# Mutations in a nanobody designed against Immunity protein 22

The target was Immunity protein 22 from a Chitinophagaceae bacterium.

Target sequence: MTQLSAFWLARFDNEQDLINYIEYHHDAAGNATCPFDAALGGHGYDADYLECVYTDPEDLVHETGDFSYAEHFGAALQEKVQAIGGEWNTLLMLTARKGAYNDFLFGAEPAESPAPHLRFVESFVYEVTEQEDGIN

Starting nanobody, numbered sequentially rather than by an antibody scheme: QVQLVESGGGLVQAGGSLRLSCAASGFTIRTRIMYWYRQAPGKEREWVAAIGTGGGSTEYADSVKGRFTISRDNAKNTVYLQMNSLKPEDTAVYYCYVRRGGGYWGQGTQVTVSA

Co-folded model of the target and the binder:
Amino acid sequence: MTQLSAFWLARFDNEQDLINYIEYHHDAAGNATCPFDAALGGHGYDADYLECVYTDPEDLVHETGDFSYAEHFGAALQEKVQAIGGEWNTLLMLTARKGAYNDFLFGAEPAESPAPHLRFVESFVYEVTEQEDGIN
Amino acid sequence: QVQLVESGGGLVQAGGSLRLSCAASGFTIRTRIMYWYRQAPGKEREWVAAIGTGGGSTEYADSVKGRFTISRDNAKNTVYLQMNSLKPEDTAVYYCYVRRGGGYWGQGTQVTVSA
Repeated sequence: MTQLSAFWLARFDNEQDLINYIEYHHDAAGNATCPFDAALGGHGYDADYLECVYTDPEDLVHETGDFSYAEHFGAALQEKVQAIGGEWNTLLMLTARKGAYNDFLFGAEPAESPAPHLRFVESFVYEVTEQEDGIN
Repeated sequence: QVQLVESGGGLVQAGGSLRLSCAASGFTIRTRIMYWYRQAPGKEREWVAAIGTGGGSTEYADSVKGRFTISRDNAKNTVYLQMNSLKPEDTAVYYCYVRRGGGYWGQGTQVTVSA
């Protein structure tokens, strides 16, 4: 099964700001909105496949292995995060499965934003077996 | 400080039910996939269940599928394992787990299922 995991660096003043960024909220008209979804193009991503690390900037590069399926991308992700550098305290991962959840990521241009400071890192495409298929 | 504290274990007769809880502190579970594992005497620790960050996606080991239900309450920062139709082979220490800092385990809670 073909999967893609897309990664972003970000910086938030506190963890609640991260939570507010990735959660859906209802606006005055009753529409469900999410700032991160808007940054992705408003596709309505499945949040069950969004994972985040929120930690001190000096520790972030050491937590690149904390994501599901990191055996496929963890070393490469760590190198990319190190190369970008900067004072990031957040790493977001959104995973897609071809023809299933978050499929729009296979064709989408990566989102970036100055507010919050959202920096695209990389998308990793990899194959998973039935034995790995357990939200791992 | 990161902490996972399991509770709700105990002694139960075969066919009975138990509900385990895992209270997390020092981080929010909202952004993490959460797991239950178990370790029977003399055996290796084995995966039991996993739940996605929003609680909509769940997966189970074949040995517990249909009998166990994992759930989460993100507002309470807590994960649950409802165990029904318990069998003696379910006897184990049950651990909550999160892939944080290379992996963090709770201290475990003992479940004993008598024949």

All structures and binding outcomes were computed, and none was tested by experiment.

Trial 1. Arg32Met + Gly102Lys changed the binder's CDR1 and CDR3. Arg32 had hydrogen-bonded to the backbone of target Cys52, and the Gly102 backbone to target Asp66. Predicted affinity fell relative to the starting design, which remained the running best. No reliable pose emerged, although methionine could not have made arginine's side-chain hydrogen bond.

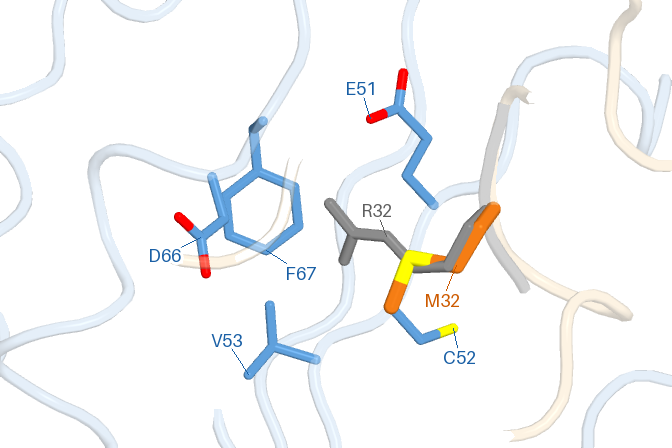
Arg32Met on the earlier pose near target Glu51 and Cys52, with the old side chain gray, the new orange and target residues blue. Throughout, dashed lines are the polar contacts of just the one model drawn; the text follows the consensus of the predictions, so the two can differ.

Trial 2. Thr28Ser + Gly54Ser + Ser57Tyr altered CDR1 and CDR2. Thr28 had rested against target Glu15, the backbones at 54 and 57 had bonded to target Asp48, and Ser57 had also packed on it and bonded to target Tyr49. Predicted binding was stronger, and this became the running best. Ser28 only grazed the target and the Tyr49 bond disappeared, but both backbone bonds survived, Tyr57 lay against Asp48, and binder Arg99 gained a bond to target Asn136. No single mutation could be credited.

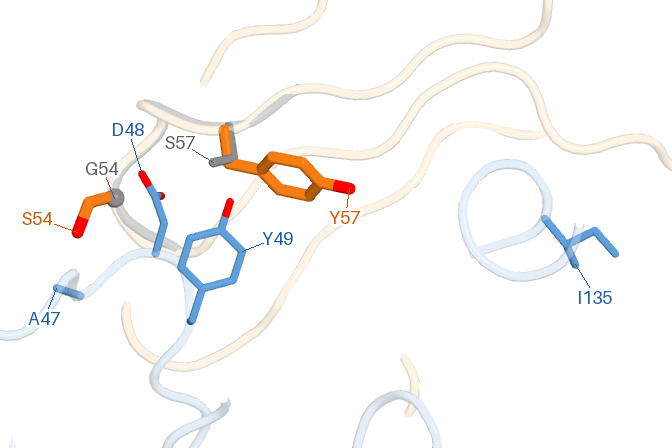
Ser57Tyr and Gly54Ser near target Asp48 and Tyr49.

Trial 3. Gly56Pro + Gly102Ala replaced glycines whose backbones bonded to target Asp48 and Asp66, respectively. Predicted affinity decreased sharply, and the complex could not be modelled confidently. Proline has no amide hydrogen to donate and restricts the backbone, so it may have disrupted CDR2.

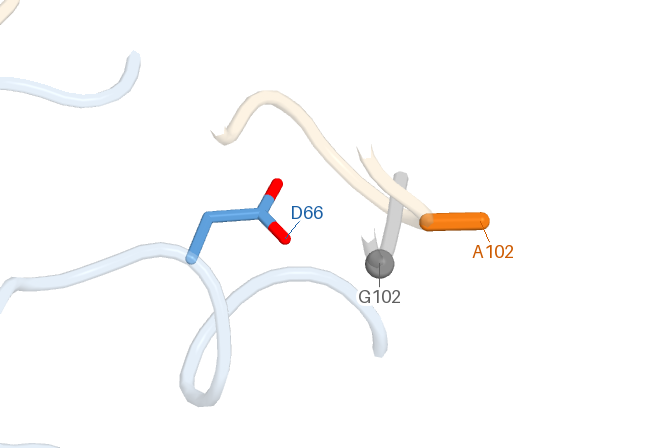
Gly102Ala on the earlier pose beside target Asp66.

Trial 4. In Arg32Asn + Ile33Ser + Gly102Asn, the original residues had contacted target Cys52 and Val53, Glu51, and Asp66, respectively. The variant was far inferior by the score and had no dependable pose. The shorter CDR1 side chains may have failed to reach the target strand.

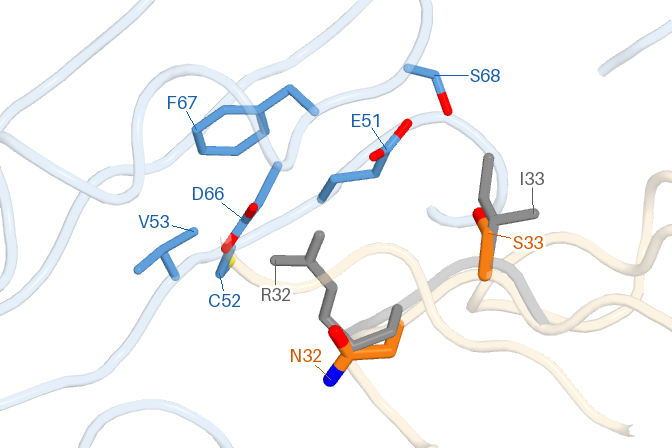
Arg32Asn and Ile33Ser on the earlier pose near target Glu51, Cys52 and Val53.

Trial 5. Arg30Tyr + Thr31Leu + Gly52His spanned CDR1 and CDR2. Arg30 had packed on target Ile19 and formed a salt bridge with Glu23, Thr31 had paired backbones with target Cys52, and Gly52 had brushed target Asp48. Predicted binding was much weaker, and the binder's placement was uncertain. Losing the salt bridge was one plausible cause.

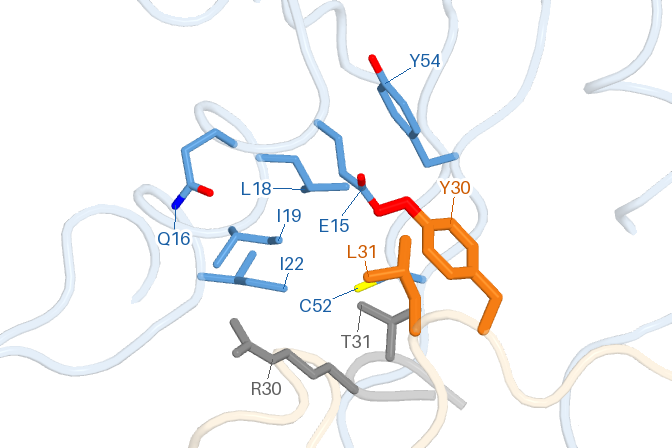
Thr31Leu and Arg30Tyr near target Ile19 and Cys52.

Trial 6. Gly52Leu + Arg99Asp replaced the glycine near target Asp48 and a CDR3 arginine that lay against target Asp66 and bonded to Asn136 and the Phe67 backbone. The pair was computed to be highly unfavorable, with no credible pose. Aspartate cannot donate arginine's hydrogen bonds and may have repelled Asp66.

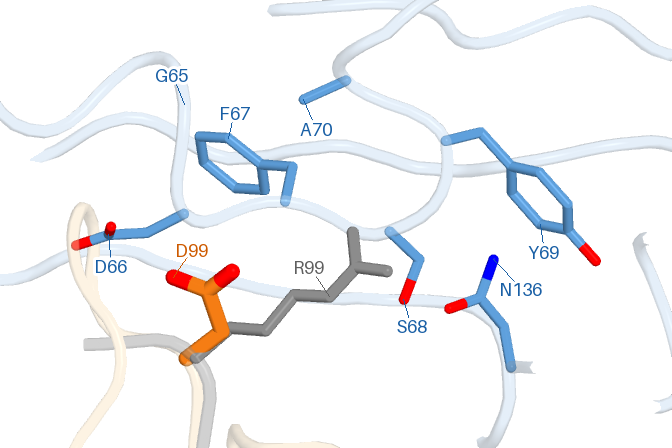
Arg99Asp on the earlier pose near target Asp66, Phe67 and Asn136.

Trial 7. Arg30Ser + Arg99Tyr exchanged the arginines that contacted target Glu23 and Asp66. Predicted affinity fell steeply, and no pose was convincing. Removing two positive charges probably suited this acidic surface poorly.

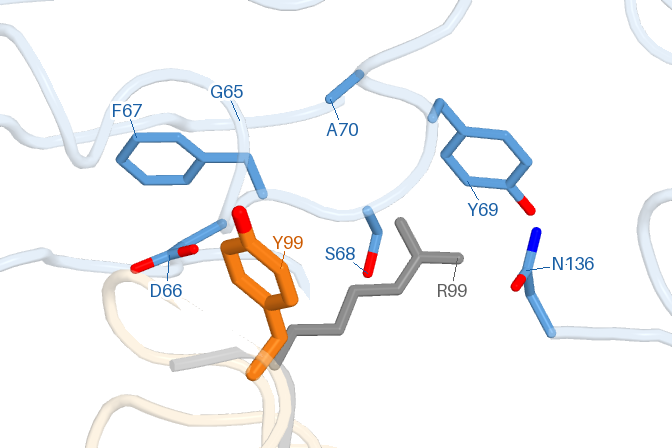
Arg99Tyr on the earlier pose near target Asp66 and Phe67.

Trial 8. Gly55Arg + Arg99Lys + Gly102His changed a glycine bonded to target Asp48 and two CDR3 residues touching target Asp66. The result was greatly inferior by the score, without a reliable pose. Added positive charge was evidently insufficient; arginine's hydrogen-bond geometry or the glycines' flexibility may have mattered more.

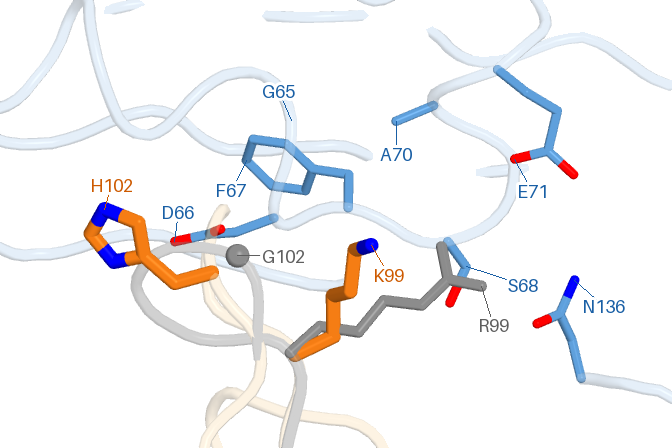
Arg99Lys and Gly102His on the earlier pose near target Asp66 and Phe67.

Trial 9. Arg30Glu + Thr53Glu replaced the partner of target Glu23 and a CDR2 threonine that bonded to target Asp48 and the backbones of Ala47 and Leu50. Predicted affinity decreased, and the pose was unresolved. Both glutamates would have faced target carboxylates, suggesting repulsion.

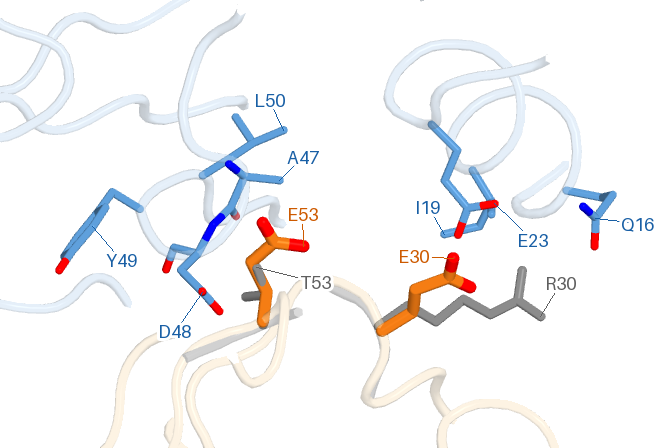
Thr53Glu and Arg30Glu on the earlier pose near target Glu23 and Asp48.

Trial 10. Gly55Leu + Tyr57Trp + Arg100Leu altered two CDR2 residues bonded to target Asp48 and a CDR3 arginine that lightly touched target Tyr54 and Asp66. Predicted binding weakened greatly, leaving no trustworthy pose. Crowding in CDR2 or the lost charge could have been responsible.

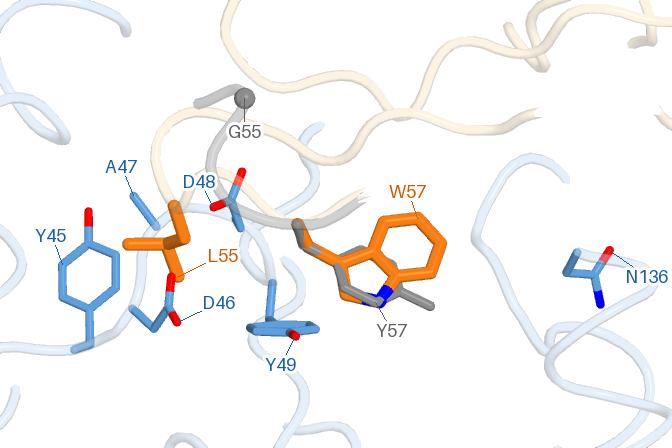
Tyr57Trp and Gly55Leu on the earlier pose near target Asp48 and Tyr49.

Trial 11. Gly55Ser alone changed a residue whose backbone bonded to target Asp48. Predicted affinity was essentially unchanged, and the running best was retained. The binder adopted a different pose, in which Ser55 had no steady target contact, so the tie did not show that serine fitted the original interface.

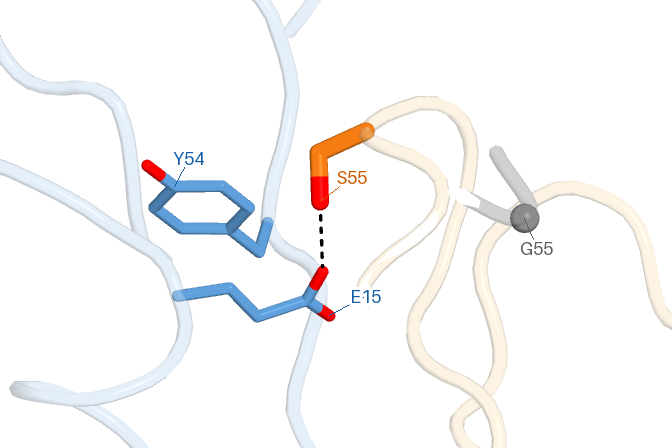
Gly55Ser with target Glu15 and Tyr54, the old binder laid onto the new pose.

Trial 12. Tyr57Phe removed the hydroxyl from the CDR2 ring lying against target Asp48. The variant was about equal by the score and was not carried forward. Phe57 kept both Asp48 contacts and also packed on target Tyr49 and Ile135, while binder Arg100 gained a salt bridge with target Glu63. The hydroxyl appeared dispensable, though the extra contacts brought no evident gain.

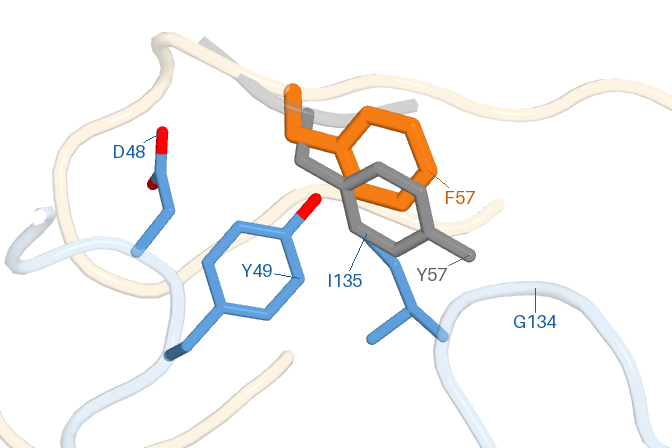
Tyr57Phe near target Asp48, Tyr49 and Ile135.

Trial 13. Gly52His + Arg100Asn replaced residues that only brushed the target, at Asp48 and at Tyr54 and Asp66, respectively. Predicted affinity dropped markedly, and no confident pose was found. Such faint contacts did not explain the size of the loss.

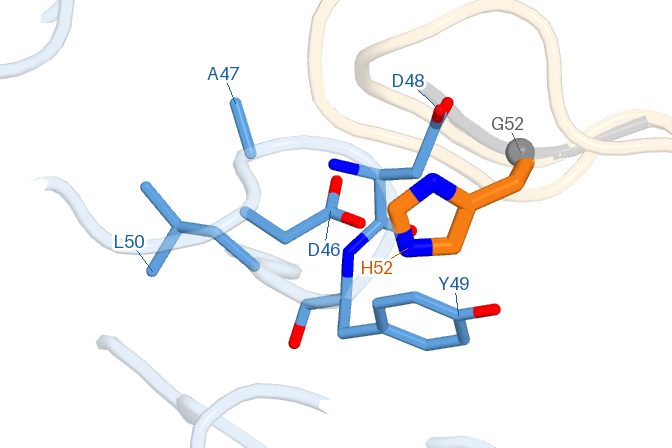
Gly52His on the earlier pose near target Asp48 and Tyr49.

Trial 14. Gly52Phe placed an aromatic ring where CDR2 had scarcely reached target Asp48. Predicted affinity rose substantially, making this the running best. Phe52 packed against target Asp48, Tyr49 and Ile135. Binder Arg32 gained a salt bridge with target Glu51, binder Tyr35 met Ile135, and binder Thr53 bonded to the Asp48 backbone, although Arg99 lost its bond to target Asn136. The ring probably filled a partly hydrophobic gap. Histidine and leucine may have fitted it less well, but neither had been tried alone.

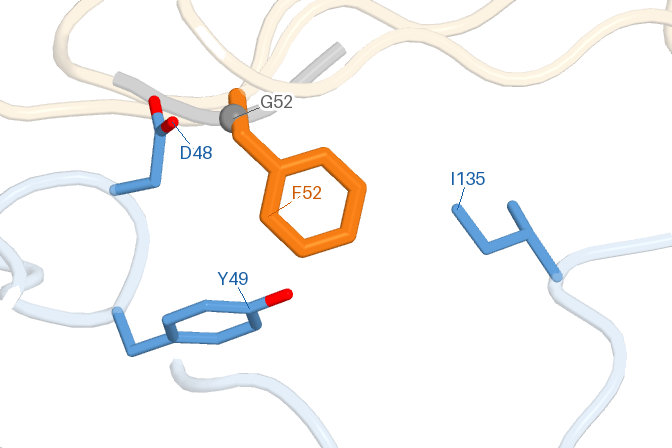
Gly52Phe near target Asp48, Tyr49 and Ile135.

Trial 15. Gly101Arg changed a CDR3 residue whose backbone bonded to target Asp66. It was computed to be unfavorable and was discarded. Arg101 kept that bond and formed salt bridges with target Asp59 and Glu63, but binder Arg100 lost its packing on target Val53, and Gly102 its bond to Asp66. The cost to its neighbors may have outweighed the new salt bridges.

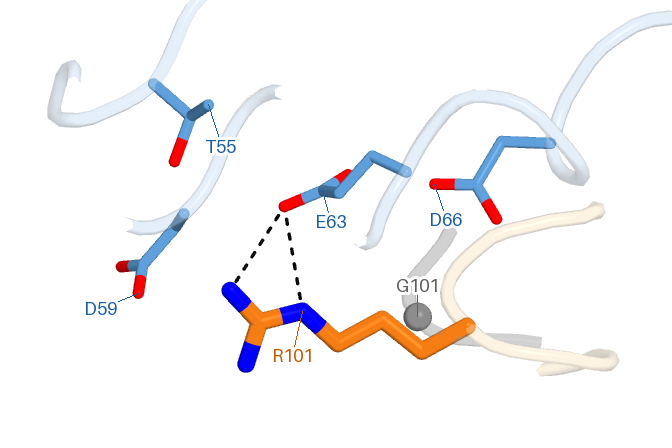
Gly101Arg near target Asp59, Glu63 and Asp66.

Trial 16. Ser54Gly + Gly101Lys restored a CDR2 glycine and revisited position 101, whose backbone bonded to target Asp66. Ser54 had packed on target Ala47 and Asp48 and hydrogen-bonded to the latter. Predicted affinity increased, and the variant became the running best. Gly54 retained only its backbone bond, and Arg99 stopped packing on target Phe67. Lys101 kept the Asp66 bond, bonded to target Thr55, and engaged target Glu63 through packing, a backbone bond and a salt bridge. Unlike arginine, lysine seemed to fit without displacing Gly102, but its contribution could not be separated from the reversion.

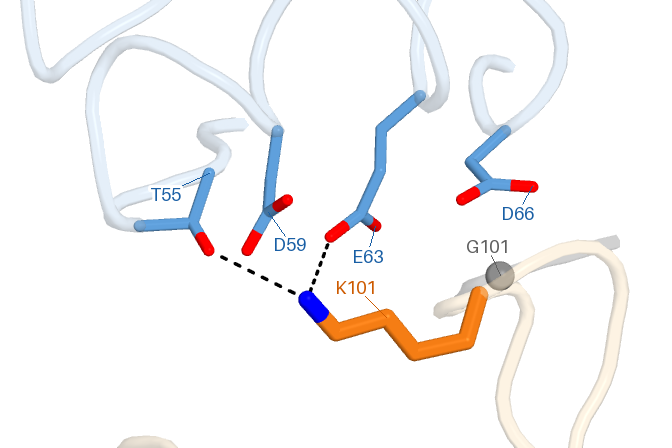
Gly101Lys near target Thr55, Glu63 and Asp66.

Trial 17. Phe52Val + Thr53His replaced the ring against target Asp48 and Tyr49 and the threonine bonded to the backbones of target Ala47, Asp48 and Leu50. Predicted binding was far weaker. The pose changed, bringing Val52 onto target Glu15 and Ile19 and His53 onto target Tyr54, probably because CDR2 had lost two anchors.

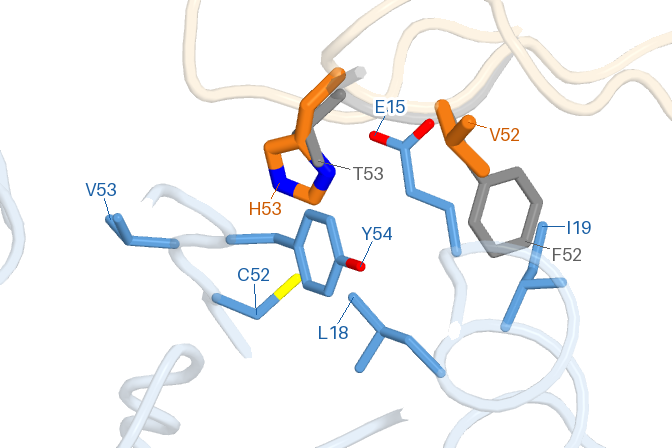
Thr53His and Phe52Val with target Glu15, Ile19 and Tyr54, the old binder laid onto the new pose.

Trial 18. Phe27Asn + Gly56Glu changed a CDR1 residue that grazed target Glu15 and a glycine bonded to target Asp48. The pair was computed to be strongly unfavorable. Asn27 bonded to Glu15 and the target Tyr54 backbone, Glu56 kept the backbone bond, and binder Thr31 gained a bond to target Cys52. However, binder Arg30 lost its packing on target Glu23, and Arg32 its bonds to target Glu51 and Cys52. Phe27 may have supported the shape of CDR1, and Glu56 may have repelled Asp48.

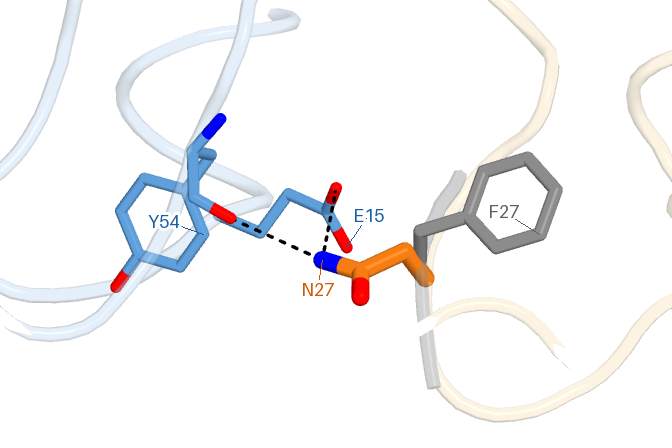
Phe27Asn near target Glu15 and Tyr54.

The best design came from trial 16 and carried Thr28Ser + Gly52Phe + Ser57Tyr + Gly101Lys. It was far superior to the start by the score, with a confidently predicted interface.

Final sequence: QVQLVESGGGLVQAGGSLRLSCAASGFSIRTRIMYWYRQAPGKEREWVAAIFTGGGYTEYADSVKGRFTISRDNAKNTVYLQMNSLKPEDTAVYYCYVRRKGGYWGQGTQVTVSA

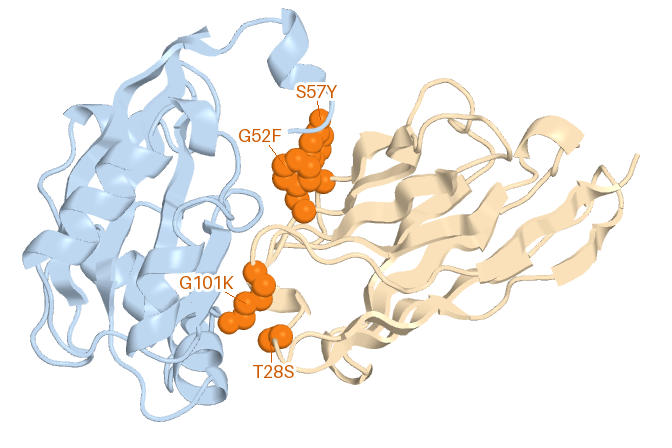
The final complex, with the target pale blue, the binder pale orange and side chains differing from the start as orange spheres.

The predictions favored a binder that met this acidic target with well-placed positive charges and backbone hydrogen bonds. In CDR1, Arg30 and Arg32 paired with target Glu23 and Glu51, while Thr31 bonded to the target Cys52 backbone. In CDR2, phenylalanine at 52, the only isolated gain, covered target Asp48 and Tyr49. Thr53 bonded to the target backbone, glycines 54 to 56 presented their backbones to Asp48, and either tyrosine or phenylalanine served at 57. In CDR3, Arg99, Arg100, Lys101 and Gly102 engaged the target around Glu63 and Asp66.

The predictions disfavored arginine at 101 and variants that introduced acidic residues, removed the interface arginines, or replaced Phe27, Thr53, Gly56 or Gly102. Apart from arginine at 101, these changes were tested only in combination, so their individual costs remained uncertain.